Antibody variants against the tail terminator from Pseudomonadota

The target was the tail terminator from Pseudomonadota: MLELEPVLVQRLAALPAFTGWRISGGTDAANRTRVPGADVRMSGANGAAERRTVSQLQFVWTVGLVVSRGDNAAGELGAAMRAALGALHNWRPGNVAGQEWTELQFANVREAAFSESGLAGFEISFTTTTLVPGQT

The starting antibody Fv, numbered sequentially along each chain, was: VH: EVQLVQSGAEVKKPGSSVKVSCKASGGTFSTYLYSWVRQAPGQGLEWMGGILPIIGDANYAQKFQGRVTITADESTSTAYMELSSLRSEDTAVYYCARGQQDDKFLLDSWGQGTLVTVSS VL: NFMLTQPHSVSESPGKTVTISCTRSSGSIGDRIIYWYQQRPGSAPTTVIYRNDKRASGVPDRFSGSIDSSSNSASLTISGLKTEDEADYYCQSPGDELFAMVFGGGTKLTVL

Co-folded model of the target and the binder:
């Protein structure tokens, strides 16, 4: 299930708008203090409609974007947000490590909060589903 | 240590196809962006397309859309470029190049190039 | 997609300084990272400058890169020219689509 994390990281890293950005997953060892940066994490999961022999789980994947505040911050964030939405909304990861994932769907955008006053950012969340066999 | 070793030179007739291979060594094959760049005699570098094996997607320059297919085989760590409906103006050296892990658009490793000659 | 335009050729004497320009046709030069490659006859290109102004390993400090927003261009500057600097030079930038790259037309540097 977390095997989708490196796929999402790598897809963002191959977008022209993210050139020069740090792109990190929630489980990797990258230096997370560099900006501009994008952070990909699985932020939750919900049980979805049940199928006969498997459970359908809806996962929430969040892309956090962070830049330095300044004259260019709104432009930088806007371009990055448009690129992330264009790359991920309605994009189907398909089979990842034996699990079949549905198209990512945009869920919400929220302003990110930072303890440092020199940073600005947003979090964009997407939902996607996969089937998990119900067994013991 | 990175090496990209391409298949040998080819002479082709107009209307045929060519498939060039690029075997990579060093690093994790699936997480690098592999790009194909050609250079006609006396001309500049021209991007044709690329593939990122971990996401399985390829994308192409519009000029080559419909004629080029770029694939990757993770079991052999090899990228391929196939160009169909060859014409004399496709005579060029075809390079594969690999982006860095942390900067996929920096082409820091290049294959030796494959000369494809299209003659009638 | 945008285009990157370079002069076809430049020449200068040993010991002097040359600047090779790379002008972006649409959009701002500052929207993308610029890379510079050197290509000698019969060889694949090699990196000279990455991320606008950083020298690749082994590249002498007489090579430098810069961005000029007012002319919408990037520049490669080579000071203290040596005959071994004679080569073709290409600028490159990420394009507008996934994986996309744009190369400049290339500049032949002659050292006379």

All structures and binding effects described here were computed predictions, not measurements.

Against the starting design, which was the initial reference, VH I54F likely lost heavily on binding. The isoleucine, in CDR-H2, had rested against target P6 and Q10. With phenylalanine the antibody could not be placed reliably, perhaps because a rigid ring fitted poorly against this helix.

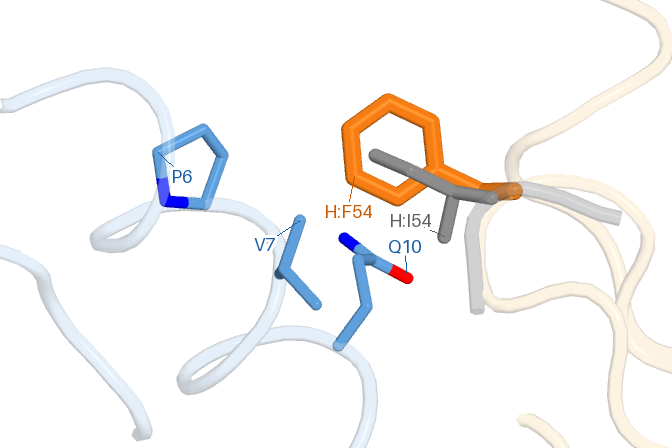
VH I54F beside target P6, V7 and Q10, with the old side chain gray, the new one orange and target residues blue. Each close-up shows one of several predicted models, with close polar atoms joined by dashes; the text counts only contacts that most of the models share.

The VL I33F/A100S variant was predicted to be beneficial and became the reference. In CDR-L1, F33 kept the isoleucine's contact with target T19 and also reached G20, where the absence of a side chain can let a ring approach the backbone. In CDR-L3, S100 grazed target P16, whereas alanine had made no stable contact. Neither mutation was tested alone.

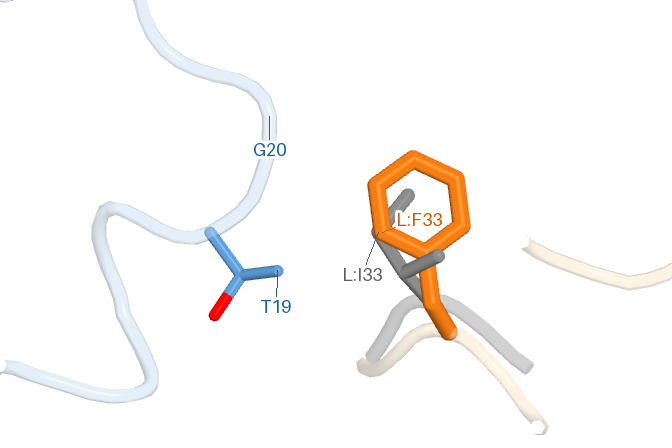
VL I33F with target T19 and G20.

According to the structural model, VL L98F greatly decreased binding. This CDR-L3 leucine had lain against target A14 and L15, where the helix gave way to a loop. The variant had no dependable pose, suggesting too little room there for a ring.

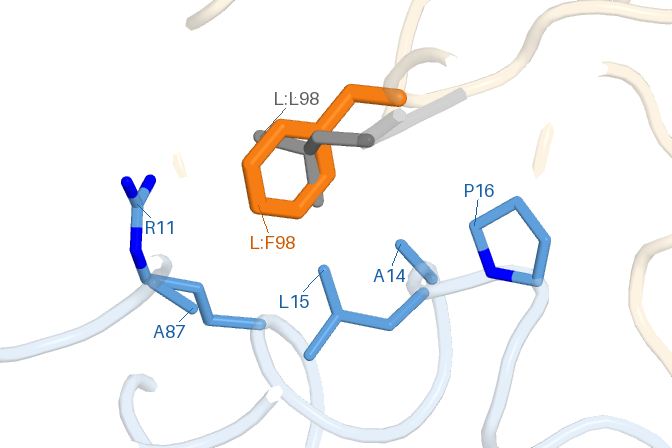
VL L98F with target R11, A14, L15, P16 and A87.

Compared with the reference, VL F33W/E97R likely bound far more weakly. F33 had covered target T19 and G20, while E97 in CDR-L3 had only brushed target P16. No credible complex emerged, so the effects of the larger ring and the reversed charge could not be separated.

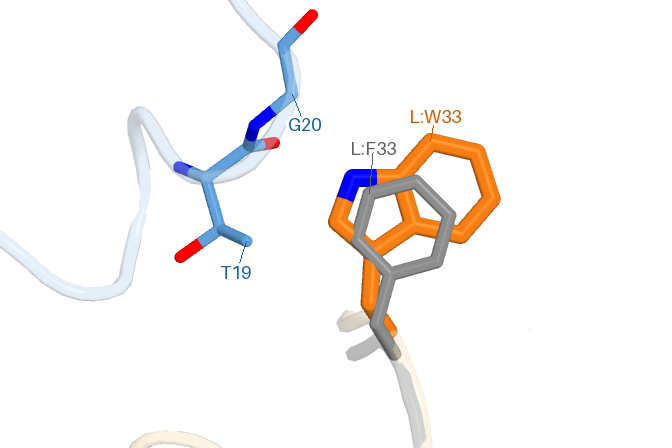
VL F33W with target T19 and G20.

For VL F99W, the computed verdict was strongly detrimental. F99, in CDR-L3, had packed against target A14 and shared a backbone hydrogen bond with it. Tryptophan left the pose uncertain, possibly because its bulk kept the two backbones apart.

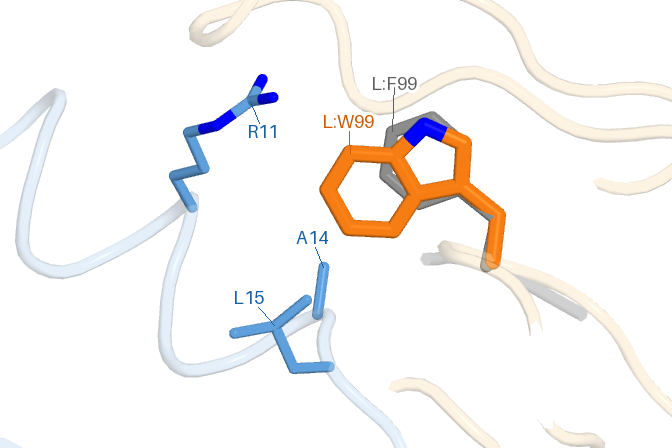
VL F99W, overlaid on the reference pose, with target R11, A14 and L15.

In the model, VH F105W/VL F99V decreased binding. In CDR-H3, W105 retained the phenylalanine's contacts with target A14, L15, P16 and T19. VL V99 kept the backbone hydrogen bond to target A14 but no longer packed against it, while VH I55 gained contact with target Q10. These changes did not reveal which mutation was responsible.

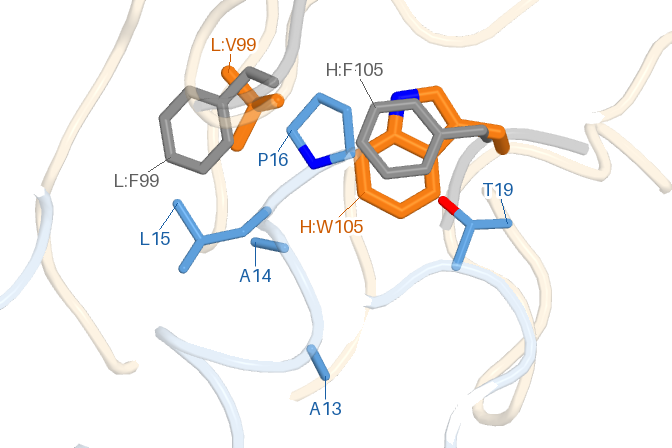
VH F105W/VL F99V with target A13, A14, L15, P16 and T19.

VL P94R likely fell far behind the reference on binding. The CDR-L3 proline had sat against target P16 and T19. The antibody now adopted another pose, in which arginine touched target Q105 and hydrogen-bonded to T127 and the F106 backbone. A long, charged side chain presumably did not fit the proline's place.

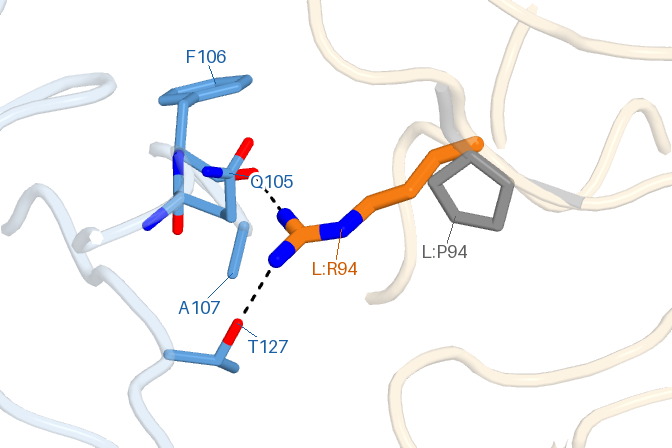
VL P94R, with the reference overlaid on the variant's pose, beside target Q105, F106, A107 and T127.

The prediction for VH I54Y was detrimental. Tyrosine contacted target P6, V7 and Q10, whereas isoleucine in this reference contacted V7 and Q10. The contacts did not explain the loss, although it agreed with I54F in suggesting that aromatic rings suited this position poorly.

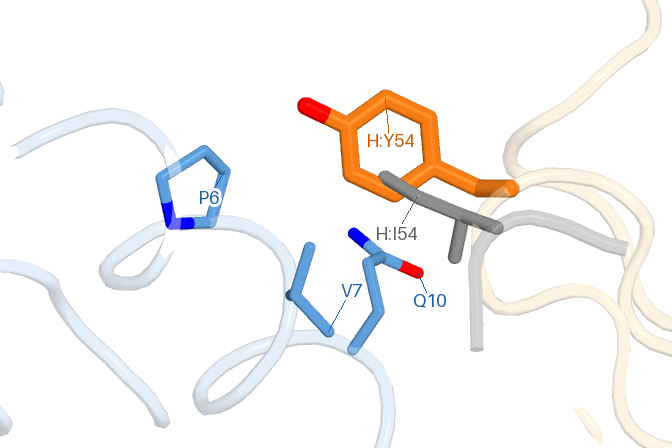
VH I54Y with target P6, V7 and Q10.

The structural model indicated that VH D57E increased binding, and the mutation was carried forward. At this CDR-H2 position, both acids formed a salt bridge with target R11 and a hydrogen bond to target W91. With the partners unchanged, glutamate's extra methylene may have allowed a more relaxed geometry.

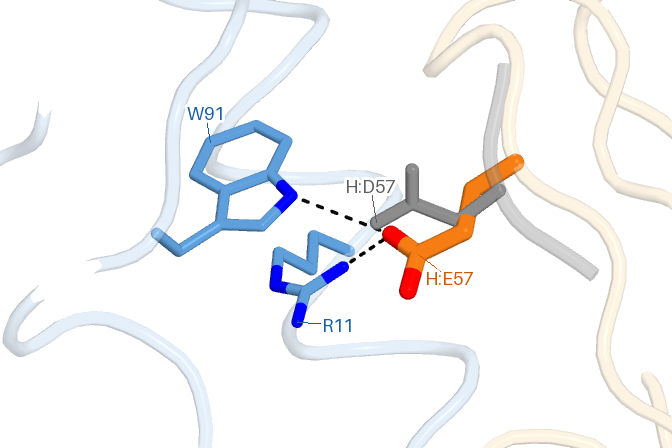
VH D57E with target R11 and W91.

Against the updated reference, VH I54Y/F105I likely lost by a wide margin. I54 had met target P6, V7 and Q10, and F105 had met target A14, L15 and P16. In a different pose, Y54 lay against target M81 and F122, while I105 skimmed target F106 and A107. Removing the F105 ring may have compounded the cost of I54Y.

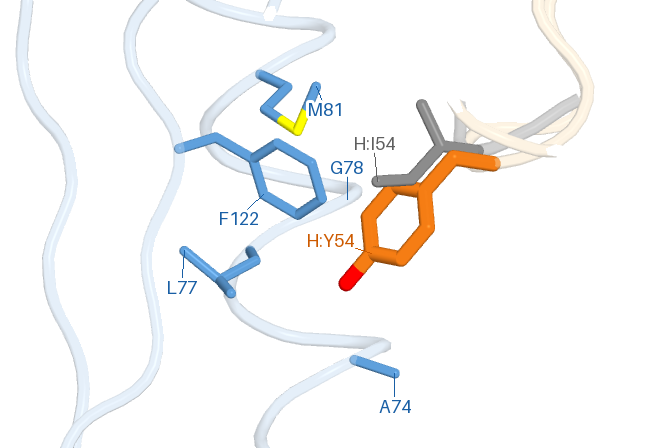
VH I54Y, with the reference overlaid on the variant's pose, beside target A74, L77, G78, M81 and F122.

The VL P94R/E97S variant was computed to be highly detrimental. Proline's packing against target P16 and glutamate's faint contact with it disappeared as the antibody relocated. R94 met target Q105 and hydrogen-bonded to the F106 backbone, while S97 grazed target H89. This resembled P94R alone, so the serine offered no apparent rescue.

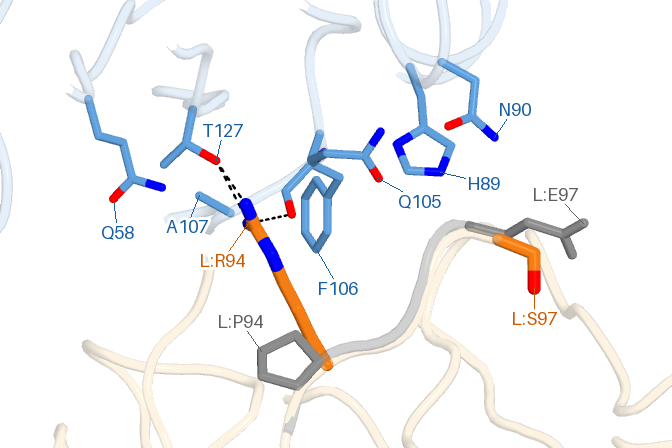
VL P94R/E97S, with the reference overlaid on the variant's pose, beside target residues including H89, Q105 and F106.

As modelled, VL F99L increased binding, and this variant became the reference. Leucine preserved the backbone hydrogen bond to target A14 but gave up the ring's packing there, so its contacts did not account for the gain. A medium-sized aliphatic side chain may have let the loop settle more comfortably.

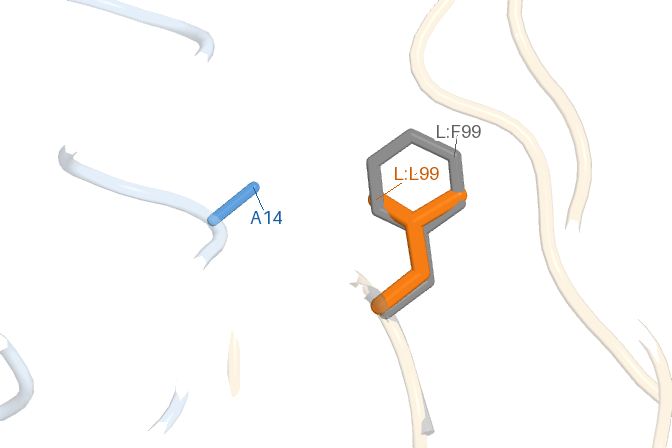
VL F99L with target A14.

Relative to that reference, VH F105V likely lost a great deal of binding. Phenylalanine had spanned target A14, L15 and P16, and the variant found no convincing placement. Valine was probably too short to cover this nonpolar patch.

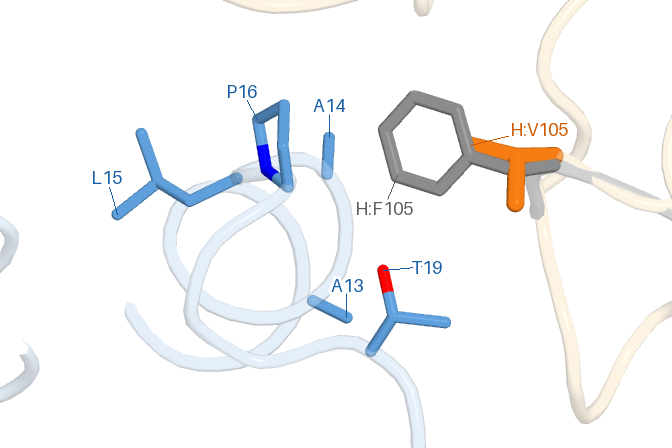
VH F105V, overlaid on the reference pose, with target A13, A14, L15, P16 and T19.

The predicted effect of VL P94N was detrimental. Asparagine replaced proline's packing against target P16 and T19 with a hydrogen bond to T19. VH T31 also lost contact with target Q10, and VH F105 with target L15 and P16, suggesting that the rigid proline had helped to seat both chains.

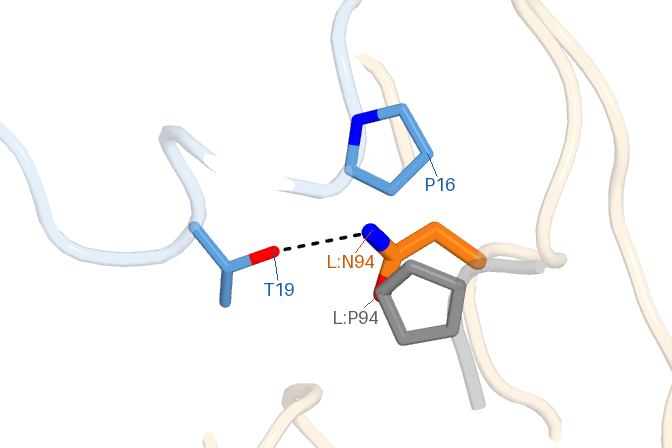
VL P94N with target P16 and T19.

According to the model, VH I55Q/K104L sharply decreased binding. I55 in CDR-H2 had leaned on target Q10 and R11, while K104 in CDR-H3 had hydrogen-bonded to target Q10 and lain along A13 and A14. No reliable pose was obtained. Leucine's inability to form that hydrogen bond, glutamine's polarity, or both could have been the cause.

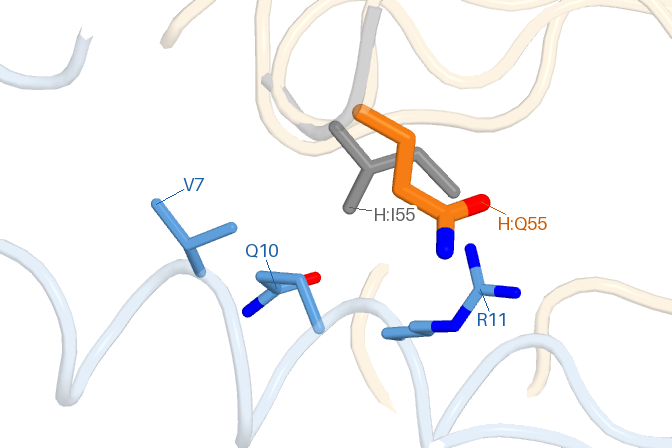
VH I55Q, overlaid on the reference pose, with target V7, Q10 and R11.

The best design overall combined VH D57E with VL I33F/F99L/A100S. It had a confidently modelled interface and was predicted to bind far better than the starting design.

Its sequence was: VH: EVQLVQSGAEVKKPGSSVKVSCKASGGTFSTYLYSWVRQAPGQGLEWMGGILPIIGEANYAQKFQGRVTITADESTSTAYMELSSLRSEDTAVYYCARGQQDDKFLLDSWGQGTLVTVSS VL: NFMLTQPHSVSESPGKTVTISCTRSSGSIGDRFIYWYQQRPGSAPTTVIYRNDKRASGVPDRFSGSIDSSSNSASLTISGLKTEDEADYYCQSPGDELLSMVFGGGTKLTVL

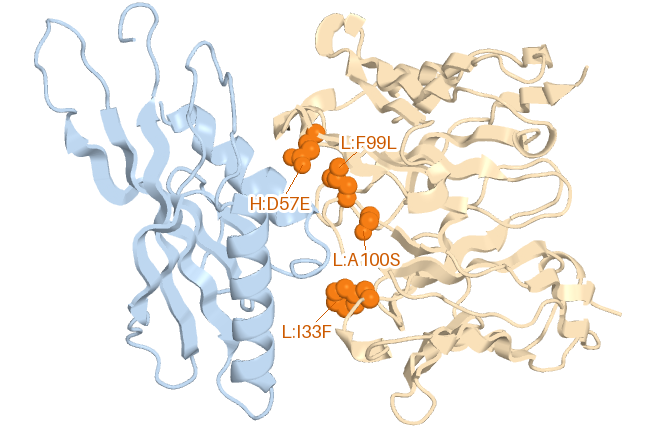
The final complex, with the target pale blue, the binder pale orange and side chains differing from the start shown as orange spheres.

Taken together, the predictions favored a binder fitted closely to the target helix from P6 to A14 and the following loop through G20. Along the helix, they preferred isoleucine over aromatic residues at VH 54, and glutamate over aspartate at VH 57, opposite target R11. VH T31, L52, I55 and K104 surrounded target Q10, although their individual contributions were not isolated.

Toward the loop, the favored design placed phenylalanine at VH 105 across target A14 to P16, compact proline at VL 94, and leucines at VL 98 and 99, the latter hydrogen-bonding through its backbone to target A14. Phenylalanine at VL 33, over target T19 and G20, was favored jointly with serine at VL 100. The predictions argued against shrinking VH 105 to valine, enlarging VL 98 to phenylalanine or VL 99 to tryptophan, and replacing VL P94 with a charged or polar residue, even one offering a new hydrogen bond.